# Swapping residues in a minibinder against an ArsR family regulator

The target was a bacterial transcriptional regulator of the ArsR family.

Target sequence: MIDESKSCADKLKILADTTRLSVLRILMEGSKHVGEINDVLGLEQSLLSHHLKVLRQAGFVTTTRDGKAVLYHFVPIIRQKGITKVIDLGCCILCFE

Starting binder sequence: RERRRENLKLLRRRAREVLRELRRRGYDPSEEFERAFFEVFEALVELAEETGRSVSAYYIKAR

Predicted structure:
Amino acid sequence: MIDESKSCADKLKILADTTRLSVLRILMEGSKHVGEINDVLGLEQSLLSHHLKVLRQAGFVTTTRDGKAVLYHFVPIIRQKGITKVIDLGCCILCFE
Amino acid sequence: RERRRENLKLLRRRAREVLRELRRRGYDPSEEFERAFFEVFEALVELAEETGRSVSAYYIKAR
């Protein structure tokens, strides 16, 4: 339980950033390449890449190869009935409508 | 500006309610967890303002 609480806090710290929350919202609507994400966000590419790396290392996104490019996917953690935009933190659930 | 402060007060109250429920269910959230928890709520308020959505469209529930 103590380890679970610390892991949950670490995930919350990753999510306590409006840019990273925006990235996740974009990917919840469909997988996208970095350029497609940045068409919405308008960040310096190195800054966006940093946020994506943080999200990937925390387990919120995954990648696949799409030719020479990288395709980013939101990791669906909860697949309960009718819930499609949910981030599971272990101890609690962050819901997007 | 005053609306933002009111929204933050409401969400902080809701965050305290969620934290209390987590403790009731046997979780023991650390001070670091609580700080991060409130920071997520602050980020959610800012996101809601940027997207024109209601703050009630974003929430955290105890599991």
């Amino acid at each position: 339980m103590i380890d679970e609480s610390k892991s949950c806090a670490d995930k919350l710290k990753i999510l306590a950033d409006t840019t990273r929350l925006s990235v996740l919202r974009i990917l919840m609507e469909g997988s996208k390449h970095v350029g497609e994400i940045n068409d919405v966000l308008g960040l310096e590419q190195s800054l966006l890449s940093h946020h994506l790396k943080v999200l990937r290392q925390a387990g919120f996104v995954t990648t696949t190869r799409d030719g020479k490019a990288v395709l980013y996917h939101f990791v669906p953690i909860i697949r309960q009935k009718g819930i499609t935009k949910v981030i599971d933190l272990g101890c609690c659930i962050l819901c997007f409508e | 500006r005053e609306r933002r402060r009111e929204n933050l007060k409401l969400l902080r109250r809701r965050a305290r309610e969620v934290l209390r429920e987590l403790r009731r269910r046997g979780y023991d959230p650390s001070e670091e967890f609580e700080r991060a928890f409130f920071e997520v709520f602050e980020a959610l308020v800012e996101l809601a303002e940027e997207t024109g959505r209601s703050v009630s469209a974003y929430y955290i529930k105890a599991r």

All structures here were modelled, so every effect on binding is a prediction, not a measurement.

## Round 1: A43E/L44A

In the binder's second helix, Ala43 rested against target Ala16, and Leu44 against target Leu21 and Leu94. A43E/L44A probably impaired binding, according to the prediction, and was dropped. The variant could not be placed reliably on the target. Adding a charge and shortening a side chain may both have suited this nonpolar patch poorly.

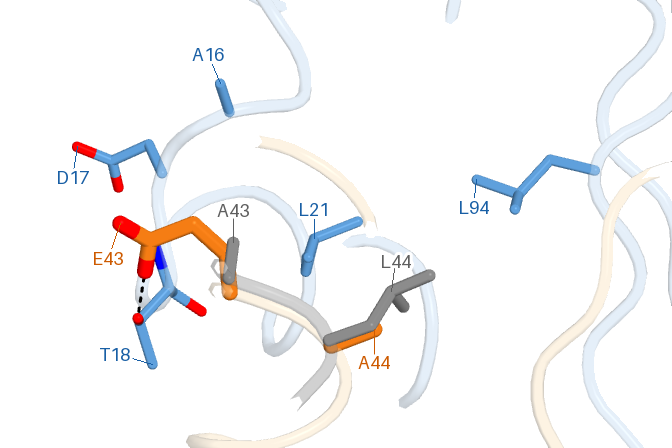
A43E/L44A, with old side chains in gray, new ones in orange, and target residues including Ala16, Leu21 and Leu94 in blue. In every panel, a dashed line is a polar contact in that particular model; the discussion ignores those that don't recur across predictions.

## Round 2: P29V/R63F

Binder Pro29, in a loop, had no stable partner, while the terminal Arg63 formed a salt bridge with target Asp88 and lay along Gly90, Cys91 and Ile93. P29V/R63F was best thought of as neutral for predicted binding and was not kept. Phe63 lost the salt bridge but packed against target Arg79, Cys92 and Ile93, perhaps an even trade.

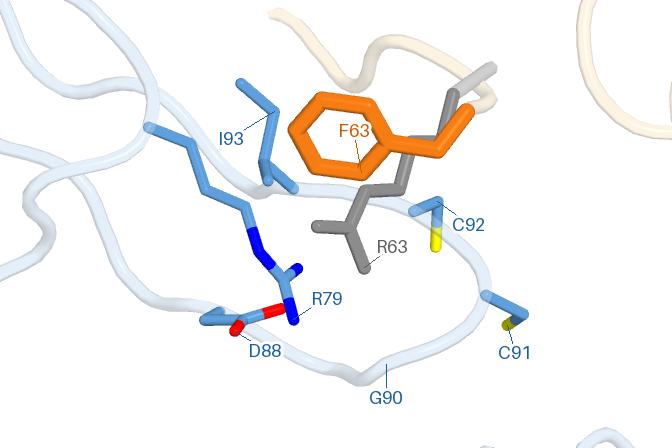
R63F beside target Arg79, Asp88, Cys92 and Ile93.

## Round 3: S30A/Y58W

Of these two binder loop residues, Ser30 made no lasting contact and Tyr58 leaned on target Phe96. The computed verdict on S30A/Y58W was a probably neutral change, so the starting design stayed. Trp58 reached target Leu21 and Arg25 as well as Phe96, but binder Leu44 parted from target Leu94, which may have offset the wider coverage.

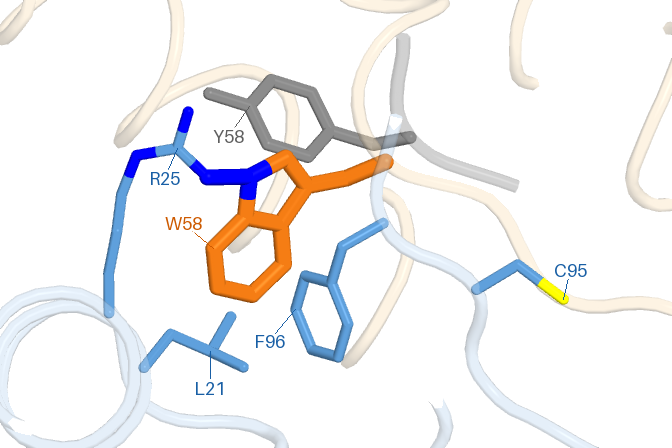
Y58W with target Leu21, Arg25 and Phe96.

## Round 4: F33R/E46S

On the binder's second helix, Phe33 sat among target Cys8, Ala9, Leu12 and Cys91, and Glu46 touched target Thr18. With F33R/E46S applied, binding was expected to remain about the same, and the swaps were not adopted. No dependable bound structure emerged, leaving this apparent tolerance of a charge at a nonpolar site doubtful and unexplained.

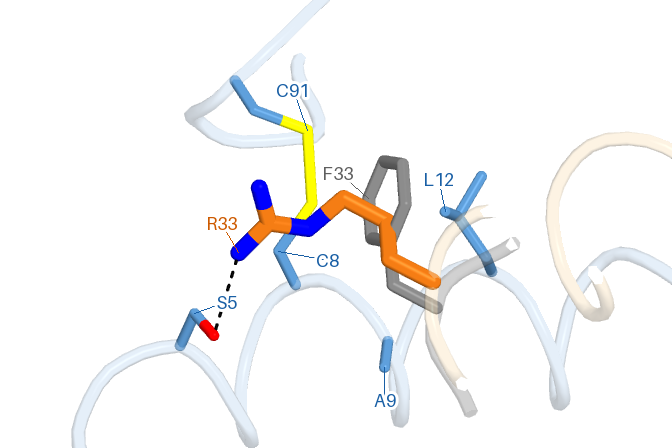
F33R among target Cys8, Ala9, Leu12 and Cys91.

## Round 5: T51E/R63Q

Binder Thr51, late in the second helix, had no steady partner, and Arg63 paired with target Asp88. If tested, T51E/R63Q was expected to come out ahead of the starting design, and it became the best design so far.

Glu51 formed a salt bridge with target Arg25, while Gln63 hydrogen-bonded to target Asp88 and kept the bonds to the Gly90 and Cys91 backbone. An acid plausibly suited target Arg25, which had a like charge nearby in binder Arg53, although neither swap was tried alone.

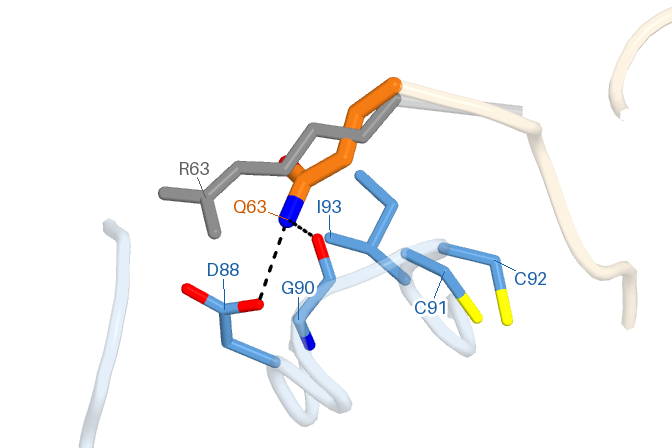
R63Q with target Asp88, Gly90, Cys91 and Ile93.

## Round 6: F33I/A43G/Y58M

Binder Phe33 occupied the patch around target Leu12, Ala43 met target Ala16, and Tyr58 lay against target Arg25 and Phe96. Assessed for binding, F33I/A43G/Y58M was predicted to hold less strongly than the best design so far and was discarded. Its position on the target was uncertain. Losing aromatic rings could have cost packing, and glycine tends to destabilize helices.

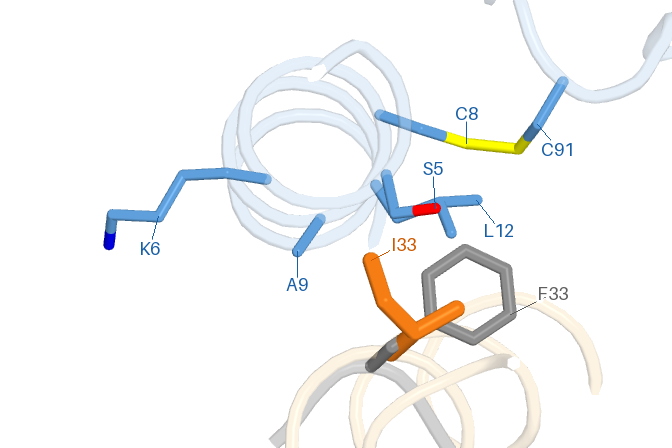
F33I near target Cys8, Ala9, Leu12 and Cys91.

## Round 7: F37V/E50R/A57S

In the binder's second helix, Phe37 packed against target Leu12, and Glu50 grazed target Thr18 and Ser22. Binder Ala57, in the following loop, shared a backbone hydrogen bond with target Glu97. F37V/E50R/A57S probably improved binding, by a large predicted margin, and all three swaps were carried forward.

Val37 only brushed target Leu12, Arg50 only brushed target Thr18, and Ser57 hydrogen-bonded to the Glu97 backbone. Elsewhere, binder Tyr58 gained a hydrogen bond to target Arg25, and binder Leu44 shifted from target Leu94 to Phe96. The helix and loop may have settled into a better fit, but no single swap could be credited.

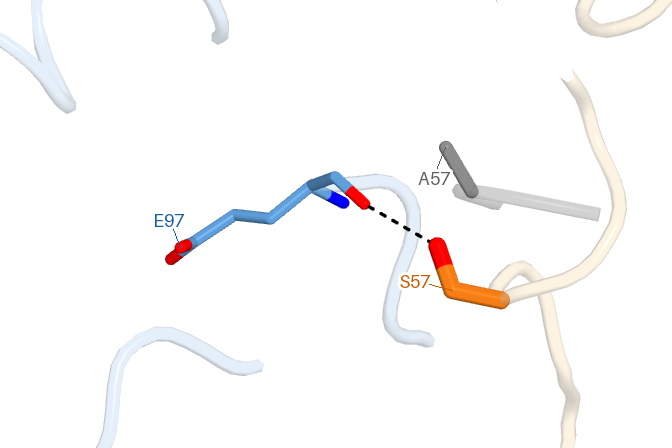
A57S beside target Glu97.

## Round 8: R4H/P29V/K61I

Binder Arg4, in the first helix, had no regular contact, Pro29 skimmed target Ser5, and Lys61, in the strand, paired its backbone with target Ile93. R4H/P29V/K61I amounted to a downgrade in predicted binding and was set aside. Ile61 kept the pairing and added packing against target Cys95, while Val29 lost the faint touch on Ser5. These contacts did not readily explain the decline.

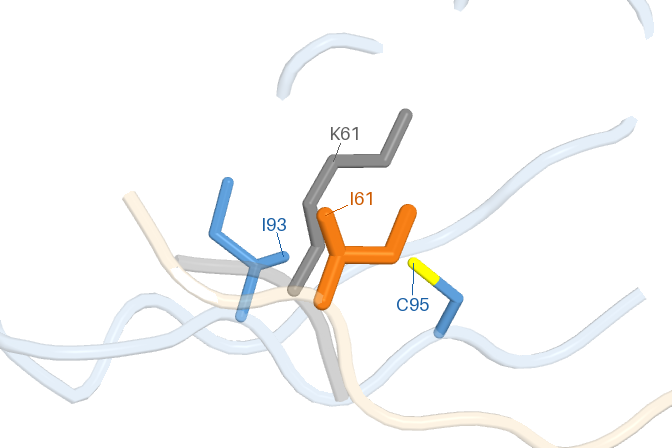
K61I with target Ile93 and Cys95.

## Round 9: F33L/E39D

Binder Phe33 touched target Cys8, Ala9, Leu12 and Cys91, while Glu39, on the same helix, scarcely reached target Ala16. The prediction marked F33L/E39D as probably a worse binder, and it was not retained. Leu33 lost Leu12 but kept the other partners, and Asp39 remained peripheral. Leucine may have been too small to span the patch as the ring had.

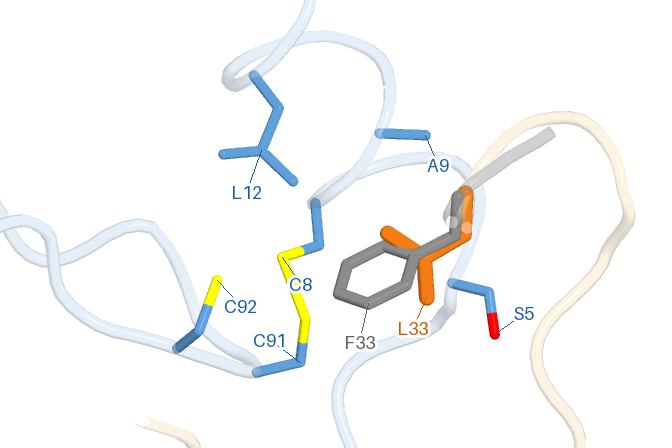
F33L against target Cys8, Ala9, Leu12 and Cys91.

## Round 10: F33L/L44F

Binder Phe33 covered that same patch, and Leu44 lay against target Leu21 and Phe96. With F33L/L44F applied, binding was expected to weaken, so both residues stayed. Leu33 lost target Leu12 and Cys91, Phe44 exchanged target Phe96 for Leu94, and binder Val40 left target Leu15. Extra bulk farther along the helix apparently did not make up for the missing ring.

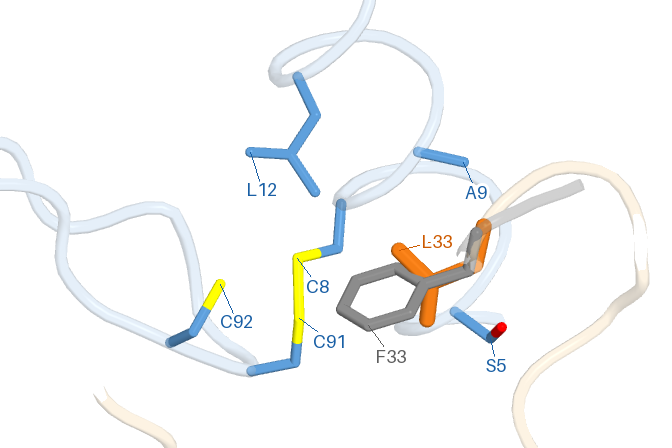
F33L with target Ser5, Cys8, Ala9, Leu12 and Cys91.

## Round 11: L47K/K61M

Binder Leu47, in the second helix, nestled against target Leu21, Ser22 and Phe96, and Lys61 bonded to the backbone of target Ile93. If tested, L47K/K61M was expected to fall far behind the best design so far, and it was rejected.

Met61 preserved the backbone bond, but Lys47 lost Phe96, and binder Glu51, Arg53 and Tyr58 all lost interactions with target Arg25. A new positive charge near that arginine may have disrupted the whole cluster.

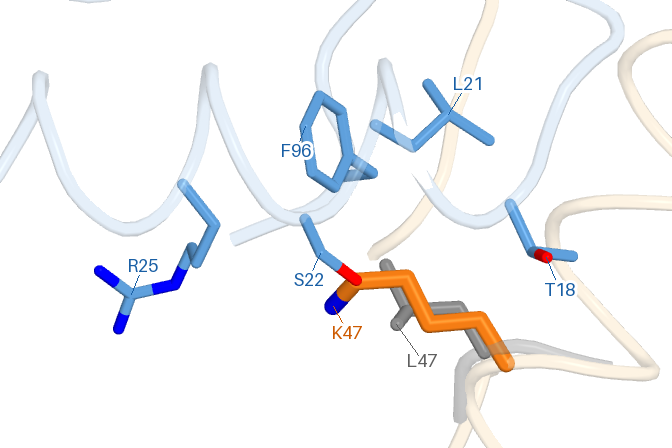
L47K near target Leu21, Ser22, Arg25 and Phe96.

## Round 12: E51M/Y59F

Binder Glu51 held the salt bridge to target Arg25, and Tyr59, in the strand, lay across target Ile93 and Cys95. In modelled binding, E51M/Y59F was weaker than the best design so far and went no further. Met51 touched Arg25 without pairing charges, and Phe59 kept its backbone bond to Cys95 but lost Ile93. Either loss could have mattered.

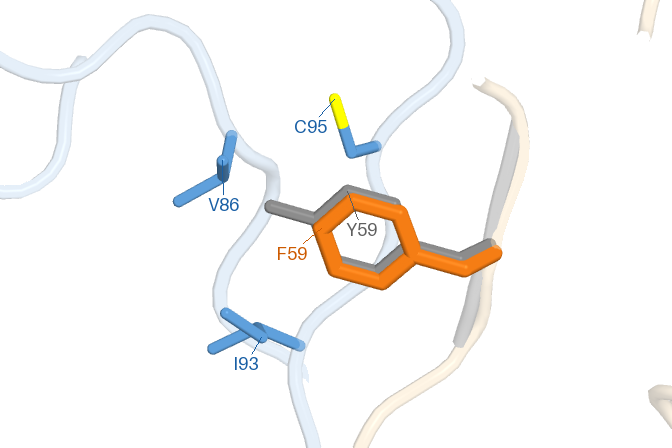
Y59F with target Val86, Ile93 and Cys95.

## Round 13: V37T/Y58L/Y59V

Binder Val37 lightly touched target Leu12. Tyr58 engaged target Arg25 and Phe96, and Tyr59 covered target Ile93 and Cys95. V37T/Y58L/Y59V probably impaired binding, severely so in the prediction, and was abandoned.

Leu58 met target Leu94 instead of its former partners, and Val59 made only glancing contacts, without the backbone bond to Cys95. Smaller side chains seemed unable to secure the loop and strand.

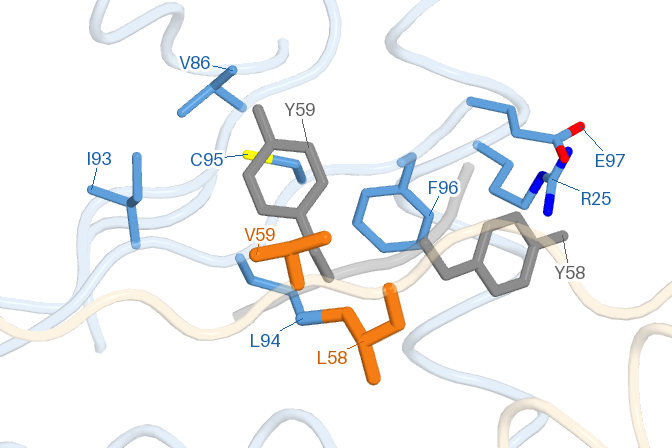
Y58L/Y59V with target Arg25, Ile93, Leu94, Cys95 and Phe96.

## Round 14: R14K/E31D

Neither binder Arg14, in the first helix, nor Glu31, in the second, contacted the target consistently. R14K/E31D counted as an upgrade to predicted binding and became the best design so far. The new residues preserved both charges and also lacked steady partners, while binder Ile60 lost target Leu94. The contacts offered no explanation for the gain.

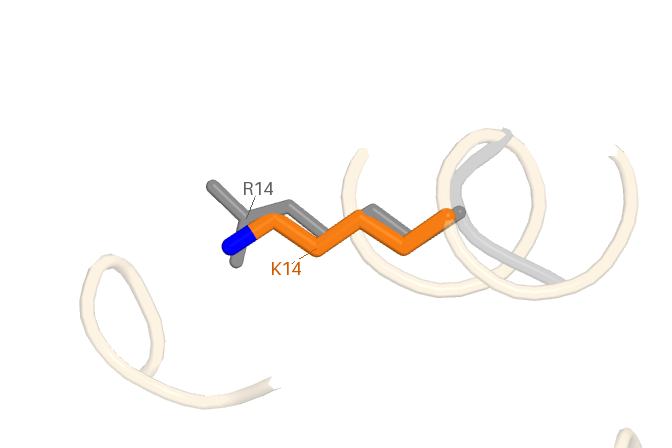
R14K, with no target residue near enough to be drawn.

## Round 15: E39D/Y58F

Binder Glu39 just reached target Ala16, while Tyr58 hydrogen-bonded to target Arg25 and packed against Phe96. The computed verdict on E39D/Y58F was probably a much worse binder, and it was dropped. Asp39 remained marginal. Phe58 touched both Arg25 and Phe96 but made no hydrogen bond, and binder Ser57 lost its bond to target Glu97. The missing tyrosine hydroxyl was a likely cause.

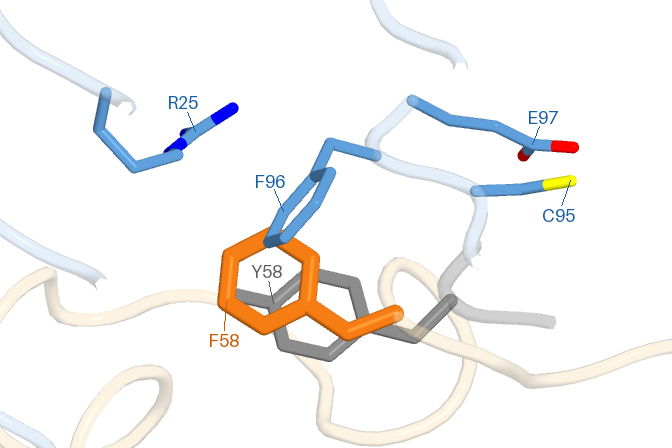
Y58F with target Arg25, Phe96 and Glu97.

## Round 16: R25K/Y58F

The binder's own Arg25, in the first helix, had no persistent contact, whereas Tyr58 bonded to the target's Arg25. With R25K/Y58F applied, binding was expected to weaken sharply, and neither swap was kept. Binder Lys25 found no partner, and Phe58 again packed without the hydrogen bond. A similar loss with a different companion swap strengthened the case for the hydroxyl.

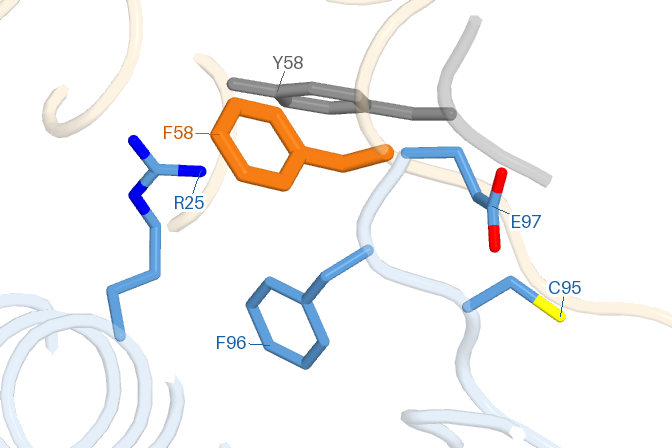
Y58F beside target Arg25, Cys95, Phe96 and Glu97.

## Round 17: L19V/F33L/K61I

Binder Leu19, in the first helix, had no stable target contact. Phe33 reached from target Cys8 and Ala9 to Leu12 and Cys91, and Lys61 paired with target Ile93. If tested, L19V/F33L/K61I was expected to trail the best design so far, which was retained. Ile61 kept its pairing, but Leu33 reached only Cys8 and Ala9. Binder Leu22 and Tyr27 picked up target Cys91, apparently without compensating.

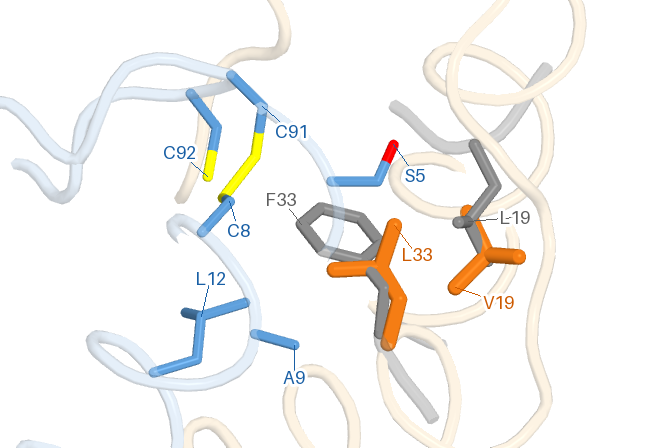
L19V/F33L with target Cys8, Ala9, Leu12 and Cys91.

## Round 18: F33L/Y58F

Binder Phe33 spanned the patch containing target Leu12 and Cys91, and Tyr58 held target Arg25 and Phe96. Assessed for binding, F33L/Y58F was predicted to be far weaker than the best design so far and was discarded. Leu33 lost Leu12 and Cys91, and Phe58 lacked the hydrogen bond to Arg25, so two separate anchors were probably loosened together.

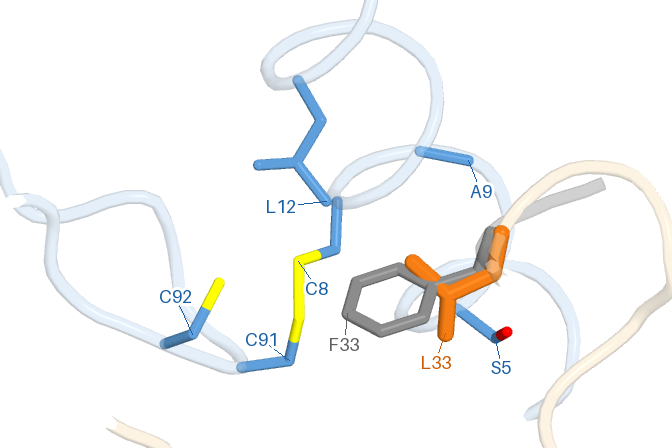
F33L amid target Cys8, Ala9, Leu12 and Cys91.

## The final design

The best design overall came from round 14. It carried R14K/E31D/F37V/E50R/T51E/A57S/R63Q and was predicted to bind far better than the start, with a confidently modelled interface.

Final binder sequence: RERRRENLKLLRRKAREVLRELRRRGYDPSDEFERAVFEVFEALVELAEREGRSVSSYYIKAQ

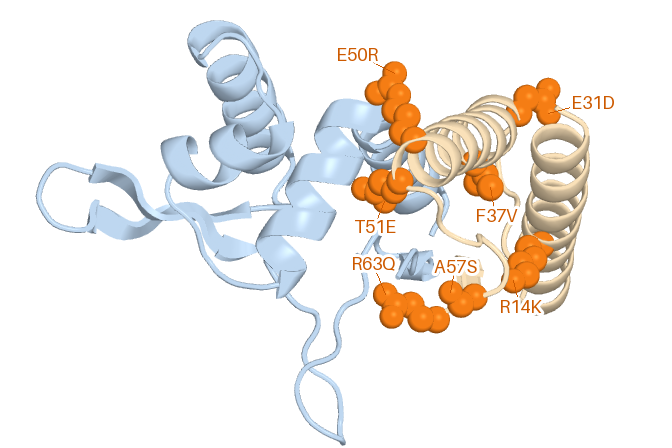
The final complex, with the target in pale blue, the binder in pale orange, and side chains that differ from the start as orange spheres.

## What this target wants from a binder

The predictions favored a nonpolar helix face, with binder Phe33, Ala36, Val40, Ala43, Leu44 and Leu47 covering the target from Cys8 and Leu12 to Leu21 and Phe96. Every variant with leucine or isoleucine at binder position 33 fared worse, while the neutral result with arginine remained doubtful. Position 37 did not need a ring.

Around target Arg25, they favored an acid at binder position 51 and tyrosine at 58, supplying a salt bridge, a hydrogen bond and a ring against target Phe96. Tryptophan at 58 was tolerated before that hydrogen bond appeared; afterwards, every variant replacing the tyrosine fared far worse.

Along target Cys91 to Cys95, they favored backbone pairing through binder positions 59, 61 and 63, with tyrosine at 59. Polar Ser57 and Gln63 flanked this stretch, bonding to target Glu97 and Asp88 respectively.

Although swaps were always made in groups, the predictions argued against shrinking the rings at binder positions 33 and 59, removing the Tyr58 hydroxyl, adding charge at 43 or 47, resizing Leu44, or making Glu51 or Lys61 nonpolar.